The target is a DUF771 domain-containing protein from Limosilactobacillus, possibly just one domain of it: MSKVSLSNLEISIPDNLVVIPKTELDRLWNDELVGRMWGITDVAKRLGVSDKWVRNEILYNPRFKLEIENLKLQGVVIKGPGTSPWRFQASKFGPWLDNHIQNFKWS

The starting binder is an antibody Fv: VH: QVQLQESGPGLVKPSETLSLTCAVSGHSIDYRYEWGWIRQPPGRGLEWIGSINLDGIIITNPSLKSRATISVDTSKNQFSLKLNSVTAADTAVYYCARWGNIFRKDAYWGQGTLVTVSS VL: DIQLTQSPSFLSASVGDRVTIICRASQGISRYLAWYQQKPGKAPKLLIYAADRLQSGVPSRFSGSGSGTEFTLTISSLQPEDFATYYCQQLYSDRYTFGQGTKVEIK

Computed backbone of the complex, before any changes:
């Protein structure tokens, strides 16, 4: 990292702003996901696709069958019998999505 | 082999409820497929009415959502359409259908049943 | 809602002609498009699913292409039994929509 130092410089922080370390900002953002459960619509919004795309390209796609079943065993993905809604642990499923972005068929 | 057959009254009076049933044979109604209703006014194009998606959730066309109700009777292997407060504009051939998902190439349509809305 | 617009709405062609029908979507629908053929008094018959995959029992003179917002149905050599109305359908949204149809008549 490079920096420029100027002697006797003061920077005023407006009352509606705070200065925090980037690591603390990252921690606060990660805490937004901890304990949060997503539905399919939340996943679809995160990916910029339709709920149907999520069902077809991820949840019922044979390519990901083993991985989805493993996520179910871990409690990261939850699907009850019948018409039960899909549920996802945001803090764990989010990173899984990020790691598989290049594996999805976007077109 | 899978077969879908529409049944119901062919003539319905204005302001009454149109009621149709789709009897499914050759396979059980399940959510590996999507099941729905489409209509076609005489000499016109196709309009989706509503369907049951892969998770069993019922979704209806917003232009009809307050009037259209879809239901499933798995014990009879049938699904149904009710359309309230009909007018002459609801005169159409009504089809029931089953769609596969993107990985299943099956699409089955019933033969269609004409419903006329007239006094 | 996702609007589908077919071009042309009507065409006149001779047996043996190459016929091209275009379907344009108001937003991206990936490859979630189907093509149907409908003859008078009959239910629509599926020709193409997933934009470019030929349904079983459909002659190989039919083909589909495209993704995203623009899709094409091609009949390489028109036969007498191909005079019909053709519809595209998007399956990307849970709220399905159809194109307005393209009527293909004998010249």
């Amino acid at each position: 990292m490079s920096k420029v130092s100027l002697s006797n410089l003061e920077i005023s922080i407006p009352d509606n702003l705070v200065v925090i370390p980037k690591t603390e900002l990252d921690r606060l953002w990660n805490d937004e996901l901890v304990g949060r459960m997503w539905g399919i619509t939340d996943v679809a919004k995160r990916l910029g696709v339709s709920d149907k795309w999520v069902r077809n390209e991820i949840l019922y796609n044979p390519r990901f069958k083993l991985e989805i079943e493993n996520l179910k065993l871990q409690g990261v993905v939850i699907k009850g019998p019948g018409t039960s809604p899909w549920r996802f642990q945001a803090s764990k499923f989010g990173p899984w999505l990020d790691n598989h972005i290049q594996n999805f068929k976007w077109s | 082999q899978v077969q879908l057959q529409e049944s119901g009254p062919g003539l319905v009076k204005p302001s009454e409820t149109l009621s149709l049933t789709c009897a499914v044979s050759g396979h059980s109604i399940d959510y590996r497929y999507e099941w729905g209703w489409i209509r076609q006014p005489p000499g016109r194009g196709l309009e989706w009415i509503g369907s049951i998606n892969l998770d069993g959730i019922i979704i209806t066309n917003p232009s009809l959502k307050s009037r259209a109700t879809i239901s499933v009777d798995t014990s009879k292997n049938q699904f149904s359409l009710k359309l309230n407060s009909v007018t002459a504009a609801d005169t159409a051939v009504y089809y029931c259908a089953r769609w596969g998902n993107i990985f299943r190439k099956d699409a089955y349509w019933g033969q269609g049943t004409l419903v006329t809305v007239s006094s | 809602d996702i609007q589908l617009t077919q071009s042309p709405s009507f065409l006149s062609a001779s047996v043996g002609d190459r016929v091209t029908i275009i379907c344009r979507a108001s937003q991206g629908i990936s490859r979630y498009l189907a093509w149907y053929q409908q003859k008078p008094g009959k239910a629509p018959k599926l020709l193409i699913y997933a934009a470019d995959r030929l349904q079983s029992g459909v002659p190989s003179r039919f083909s589909g292409s495209g993704s995203g917002t623009e899709f094409t149905l091609t009949i390489s050599s028109l036969q007498p039994e191909d005079f019909a109305t053709y519809y595209c359908q998007q399956l990307y949204s849970d709220r399905y929509t159809f194109g307005q149809g393209t009527k293909v008549e004998i010249k």

The site combines helical residues (Lys52, Trp53, Arg55, Asn56, Glu57 and Tyr60) with loop residues such as Val49, Ser50, Pro62, Thr83, Trp86 and Ser107. Antibody residues are marked HC or LC for heavy or light chain and numbered sequentially along each chain; unmarked residues are the target's.

Each mutant is compared with the parent, the best design so far. All structures and outcomes are inferred from computed models, with nothing measured.

The first mutant combines LC R31Q and LC Y92R and is predicted to be very harmful. In the parent, LC Arg31 forms a salt bridge with Glu57, while LC Tyr92 lies against Val49, Ser50 and Trp53 and hydrogen-bonds with Ser50. The mutant gives up both a charge pair and an aromatic ring, and has no reliable binding pose.

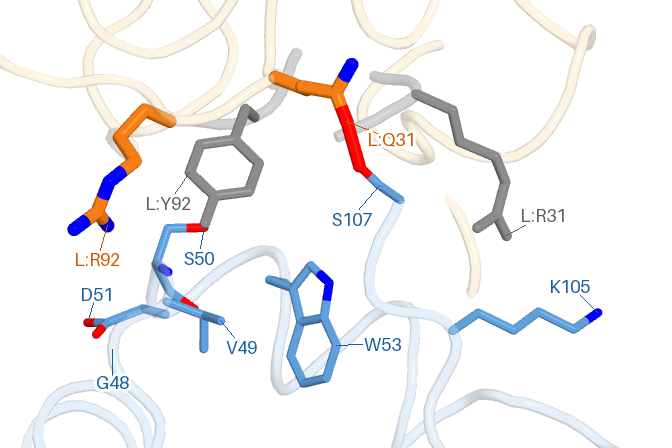
LC Y92R and LC R31Q near Val49, Ser50, Trp53 and Lys105, with old side chains gray, new ones orange and target residues blue. Here and below, any dashes link polar atoms that lie close in one sampled model; the text follows the consensus of the predictions, so the two can differ.

LC Y92S with LC Y96W is also predicted to do great harm. Serine is too small to cover the Val49–Trp53 patch, and tryptophan lacks the hydroxyl that LC Tyr96 can offer Lys52. Either could explain why the model cannot place the antibody with confidence.

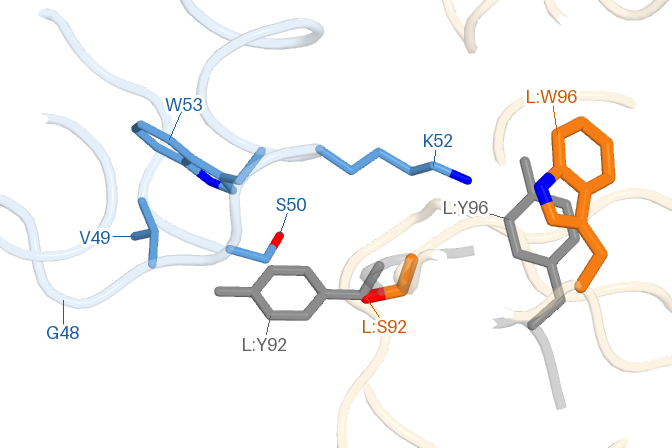
LC Y92S and LC Y96W beside Val49, Ser50, Lys52 and Trp53.

HC L54Q plus HC G56L is predicted to be helpful, and this mutant becomes the parent. In CDR-H2, glutamine rests against Tyr60 as leucine did, and HC Leu56 only grazes Thr83, like the glycine before it. These contacts do not explain the gain.

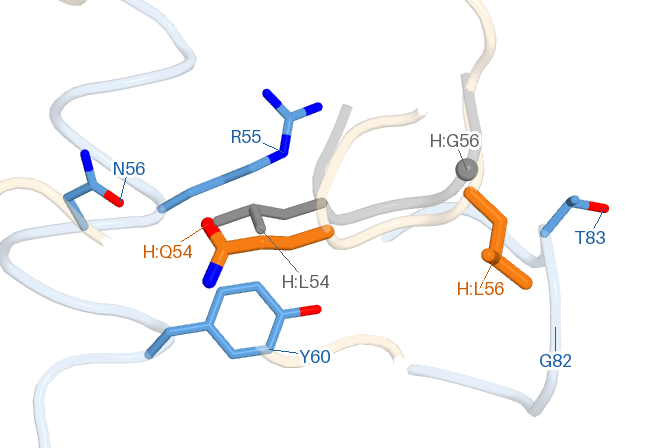
HC L54Q and HC G56L with Arg55, Asn56, Tyr60 and Thr83.

Pairing HC D55L with LC R31K is predicted to be severely harmful, leaving no dependable pose. HC Asp55 forms a salt bridge with Arg55 and hydrogen bonds with Tyr60 and Trp86, which a leucine side chain cannot do. Lysine keeps the charge of LC Arg31, so the lost aspartate is the likelier cause.

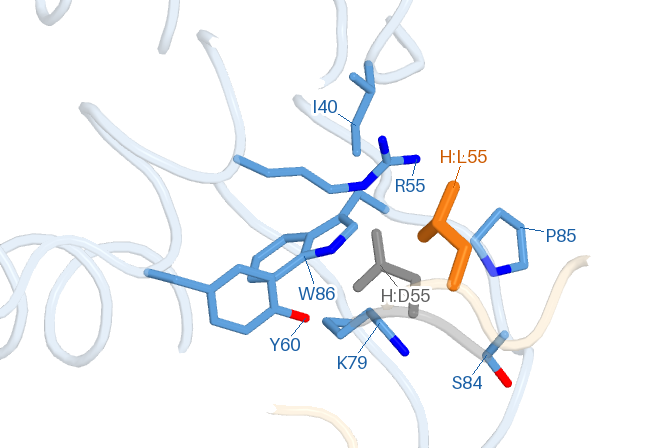
HC D55L, overlaid on the parent's pose, among Arg55, Tyr60 and Trp86.

Great harm is predicted for HC E34D with LC Y92K. Aspartate is shorter than HC Glu34 and may fall short of its salt-bridge partner, Lys52, while lysine puts a flexible, charged chain where a ring met Trp53. No convincing pose remains to separate these effects.

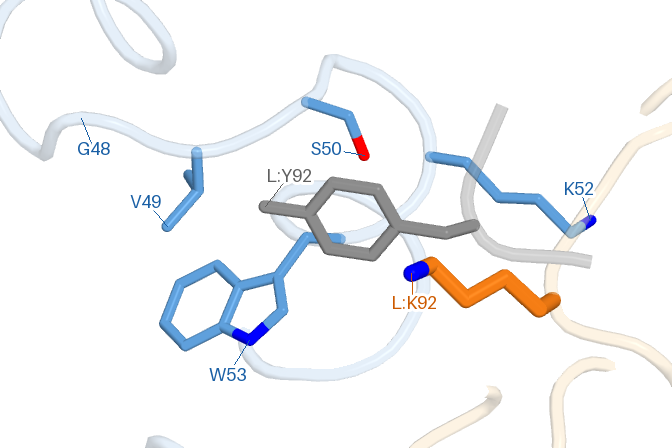
LC Y92K near Val49, Ser50, Lys52 and Trp53.

HC F103D and LC R31N together are predicted to be helpful, and both are carried forward. HC Phe103 has no consistent target contact in this parent, and neither does the aspartate. LC Asn31 still touches Ser107 but gives up the arginine's contact with Lys105 and its salt bridge to Glu57. That bridge is evidently dispensable here. Moving positive charge away from Lys105 might help, though neither replacement can be credited alone.

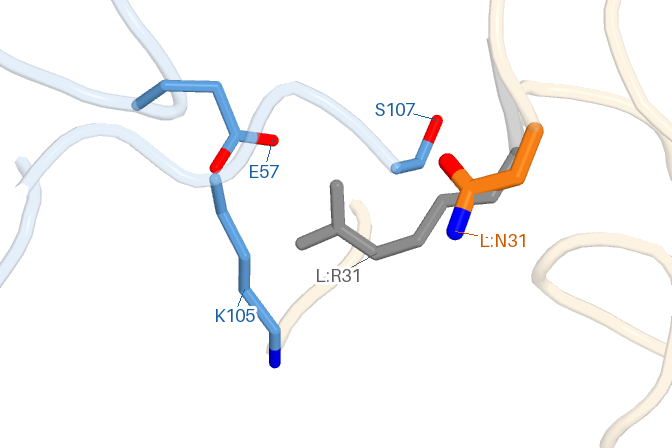
LC R31N with Glu57, Lys105 and Ser107.

The mutant carrying HC D55W and LC Y32L is predicted to be highly harmful and yields no trustworthy pose. Tryptophan puts a bulky ring into the aspartate's polar network. Leucine, meanwhile, cannot hydrogen-bond to Glu57 as LC Tyr32 does while lying against Trp53 and Asn56.

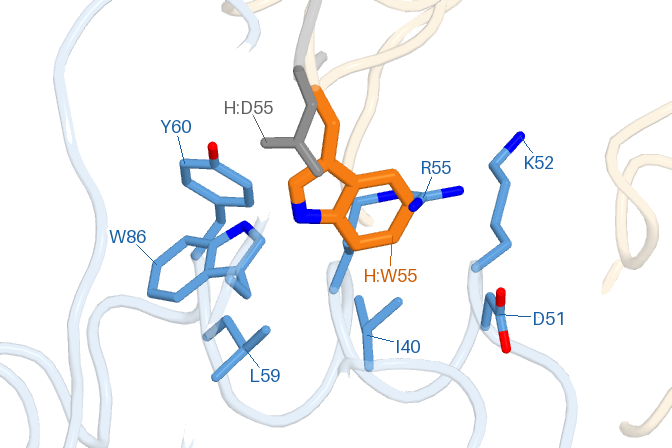
HC D55W, overlaid on the parent's pose, near Arg55, Tyr60 and Trp86.

HC N101T with LC Y96F is predicted to be helpful, giving a new parent. HC Asn101 only brushed Asn56, whereas the threonine makes a backbone hydrogen bond to it, and HC Gln54 gains hydrogen bonds to Arg55 and Asn56. LC Phe96 loses the tyrosine's hydrogen bond and most of its contact with Lys52. A better heavy-chain fit around Asn56 may outweigh that loss.

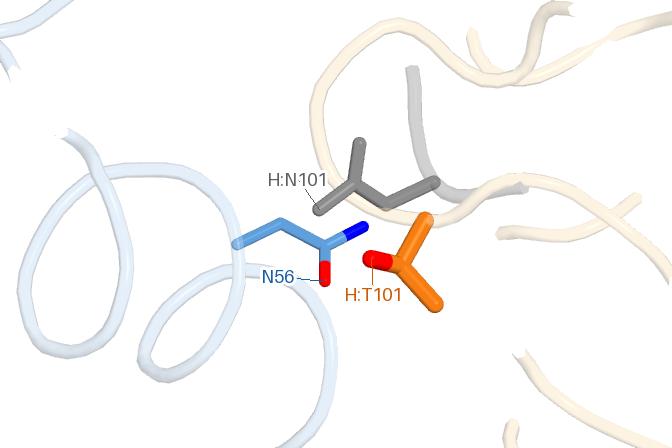
HC N101T beside Asn56.

Combining HC D55E and LC Y92L is predicted to be very harmful. The glutamate keeps the hydrogen bonds to Tyr60 and Trp86 and also rests on Arg55. LC Leu92, however, holds only Trp53, losing Val49 and the packing and hydrogen bonds at Ser50. The visible damage points to the missing tyrosine.

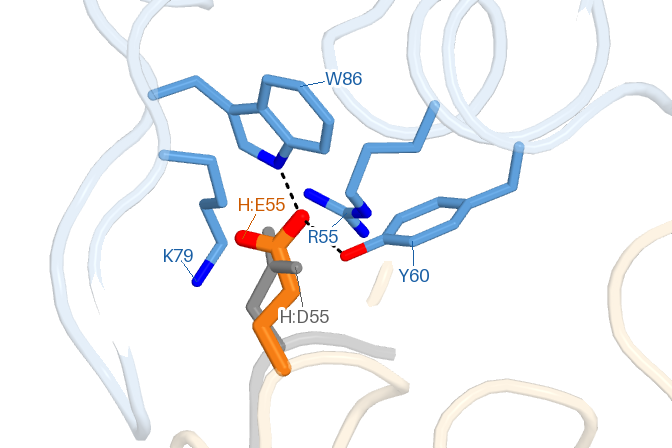
HC D55E with Arg55, Tyr60, Lys79 and Trp86.

For HC I57T with LC Y32R, the prediction is serious harm. The smaller threonine hardly reaches Thr83, which HC Ile57 sat against. LC Arg32 forms a salt bridge with Glu57 but abandons Trp53 and Asn56. Elsewhere, HC Asp55 regains a salt bridge to Arg55, while HC Gln54 loses its hydrogen bond to Arg55, HC Thr101 its bond to Asn56, and HC Ile102 its contact with Tyr60. Added charge pairs apparently cannot make up for the poorer fit.

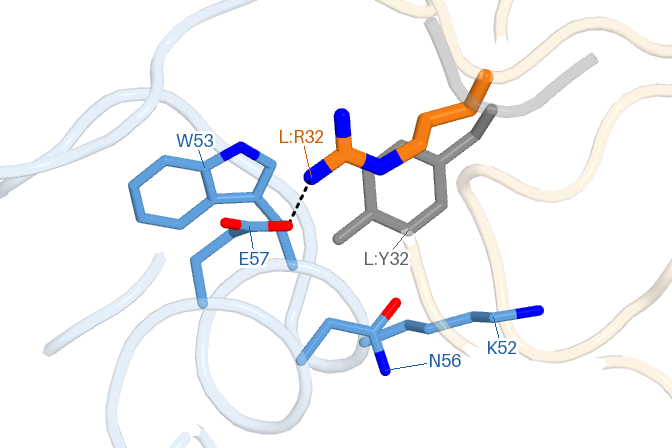
LC Y32R with Lys52, Trp53, Asn56 and Glu57.

HC Y31K plus HC N53T is predicted to be harmless but no improvement, so the parent stays. HC Tyr31 leaned on Tyr60, whereas the lysine sits near the like-charged Lys79. HC position 53 skims Arg55 either way, and HC Gln54 loses its hold on Arg55 and Asn56. The contacts do not explain why these losses cost so little.

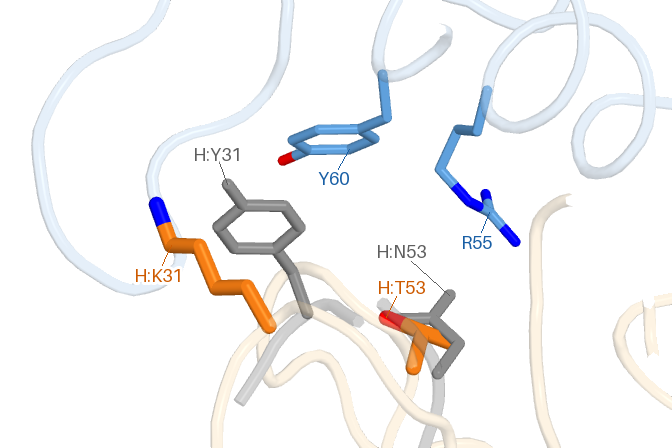
HC Y31K and HC N53T near Arg55 and Tyr60.

HC N53W with LC Y32K is predicted to be strongly harmful, with no credible pose. Tryptophan may crowd the spot beside Arg55 where threonine was tolerated, and lysine cannot reproduce the flat surface that LC Tyr32 presents to Trp53 and Asn56.

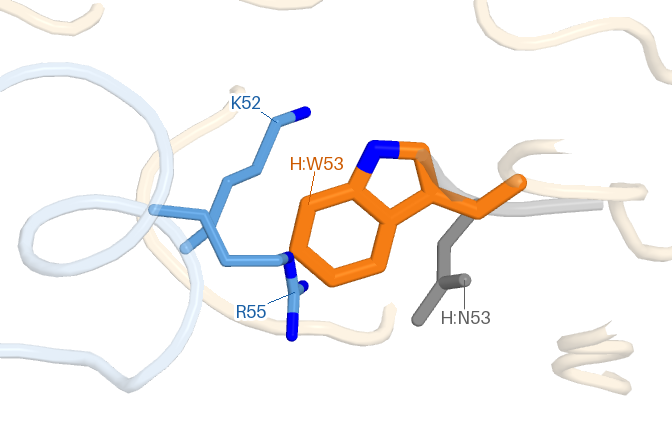
HC N53W, overlaid on the parent's pose, beside Lys52 and Arg55.

Severe harm is also predicted for HC E34T with HC L56E, and the pose becomes uncertain. Threonine cannot form the salt bridge that HC Glu34 makes with Lys52. HC Leu56 has only a glancing contact with Thr83, so the lost bridge is the more plausible cause, although the new charge could contribute.

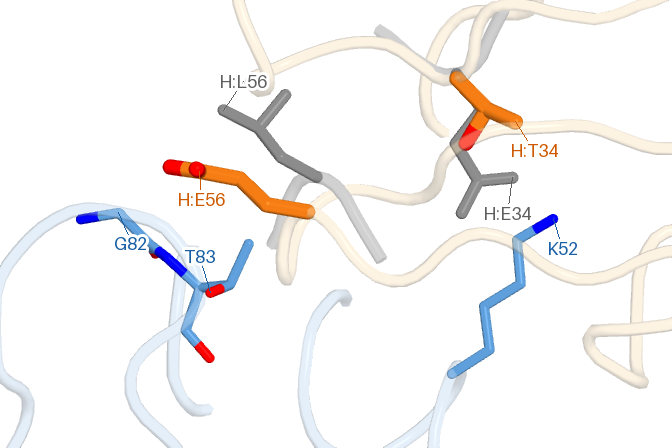
HC E34T and HC L56E, overlaid on the parent's pose, with Lys52, Gly82 and Thr83.

HC D55E returns alongside LC Y32Q, a pair predicted to be very harmful. The glutamate again preserves the bonds to Tyr60 and Trp86, but LC Gln32 keeps none of the tyrosine's contacts with Trp53, Asn56 or Glu57. HC Ile102 also slips off Pro62, and HC Arg104 loses its salt bridge with Glu57. This suggests that LC Tyr32 helps seat CDR-H3 as well.

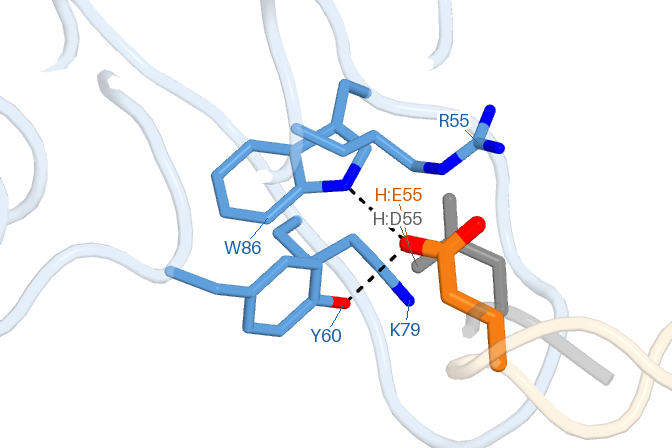
HC D55E near Arg55, Tyr60 and Trp86.

With HC I102L and LC Y92E, the predicted effect is deeply harmful. HC Ile102 spans Tyr60, Asn61 and Pro62, while the differently branched leucine reaches only Pro62. LC Glu92 hydrogen-bonds to Ser50 but loses the ring's packing. Contacts from HC Gln54 to Arg55, LC Asn31 to Ser107 and LC Tyr32 to Asn56 also weaken, suggesting a looser fit across both chains.

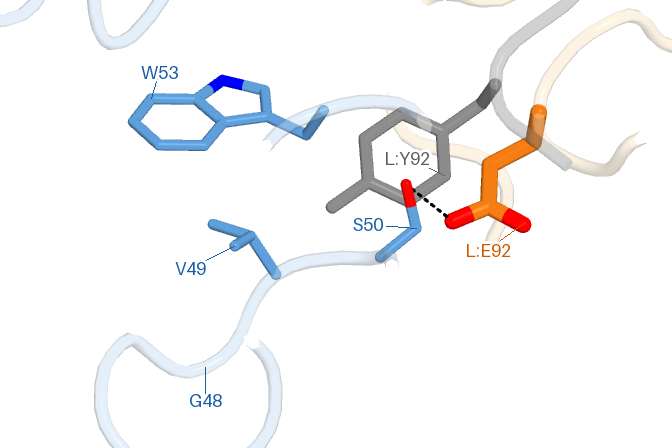
LC Y92E with Gly48, Val49, Ser50 and Trp53.

HC D55F with LC F96L is predicted to be very harmful, and no reliable pose emerges. Phenylalanine cannot replace the hydrogen bonds from HC Asp55 to Tyr60 and Trp86. LC Phe96 scarcely meets Lys52, so any cost of shrinking it is probably indirect.

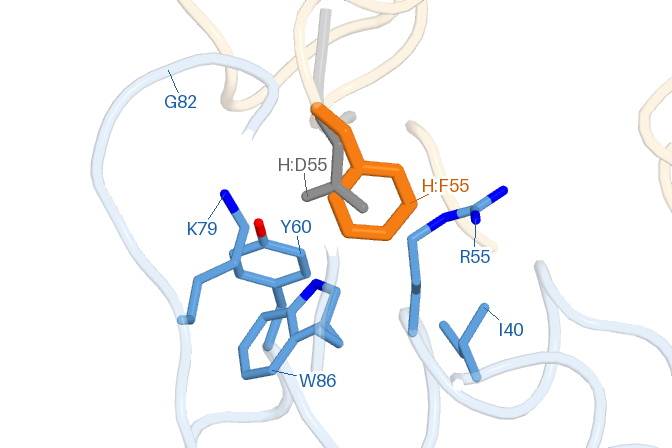
HC D55F, overlaid on the parent's pose, among Arg55, Tyr60 and Trp86.

The best design carries HC L54Q, G56L, N101T and F103D with LC R31N and Y96F. It is predicted to be far better than the start, with a confidently modelled interface: VH: QVQLQESGPGLVKPSETLSLTCAVSGHSIDYRYEWGWIRQPPGRGLEWIGSINQDLIIITNPSLKSRATISVDTSKNQFSLKLNSVTAADTAVYYCARWGTIDRKDAYWGQGTLVTVSS VL: DIQLTQSPSFLSASVGDRVTIICRASQGISNYLAWYQQKPGKAPKLLIYAADRLQSGVPSRFSGSGSGTEFTLTISSLQPEDFATYYCQQLYSDRFTFGQGTKVEIK

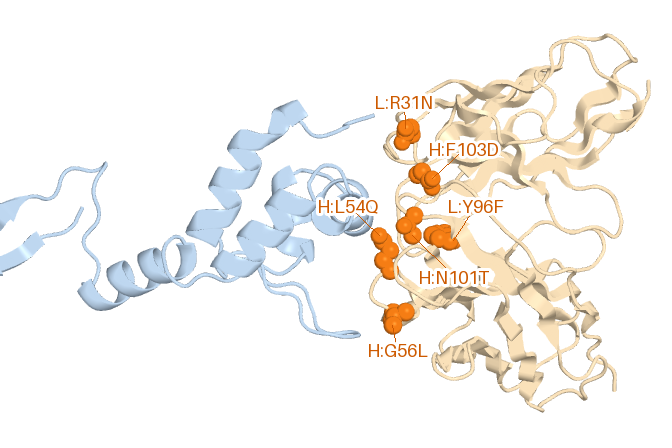
The final complex, with the target pale blue, the binder pale orange and side chains that differ from the start as orange spheres.

Because the replacements came in pairs, the lessons for single positions are inferences. The predictions favor tyrosines at LC 32 and LC 92, both against Trp53, the first also bonding to Asn56 and Glu57 and the second covering Val49 and Ser50. They favor glutamate at HC 34 for Lys52, and aspartate at HC 55 for Tyr60 and Trp86. Glutamate keeps those hydrogen bonds at HC 55 but appears only in harmful pairs.

Around this core, the favored design uses isoleucines at HC 102 against Tyr60–Pro62 and HC 57 against Thr83, with polar HC Gln54 and the HC Thr101 backbone meeting Asn56. HC Arg104 pairs with Glu57, and LC Asp94 with Arg55. There is more freedom at HC 31, HC 103 and LC 31, and LC 96 needs no hydroxyl. The models argue against hydrophobic side chains at HC 55, shortening or neutralizing HC Glu34, and trading the LC 32 or LC 92 ring for a smaller or charged side chain, even one that makes a salt bridge.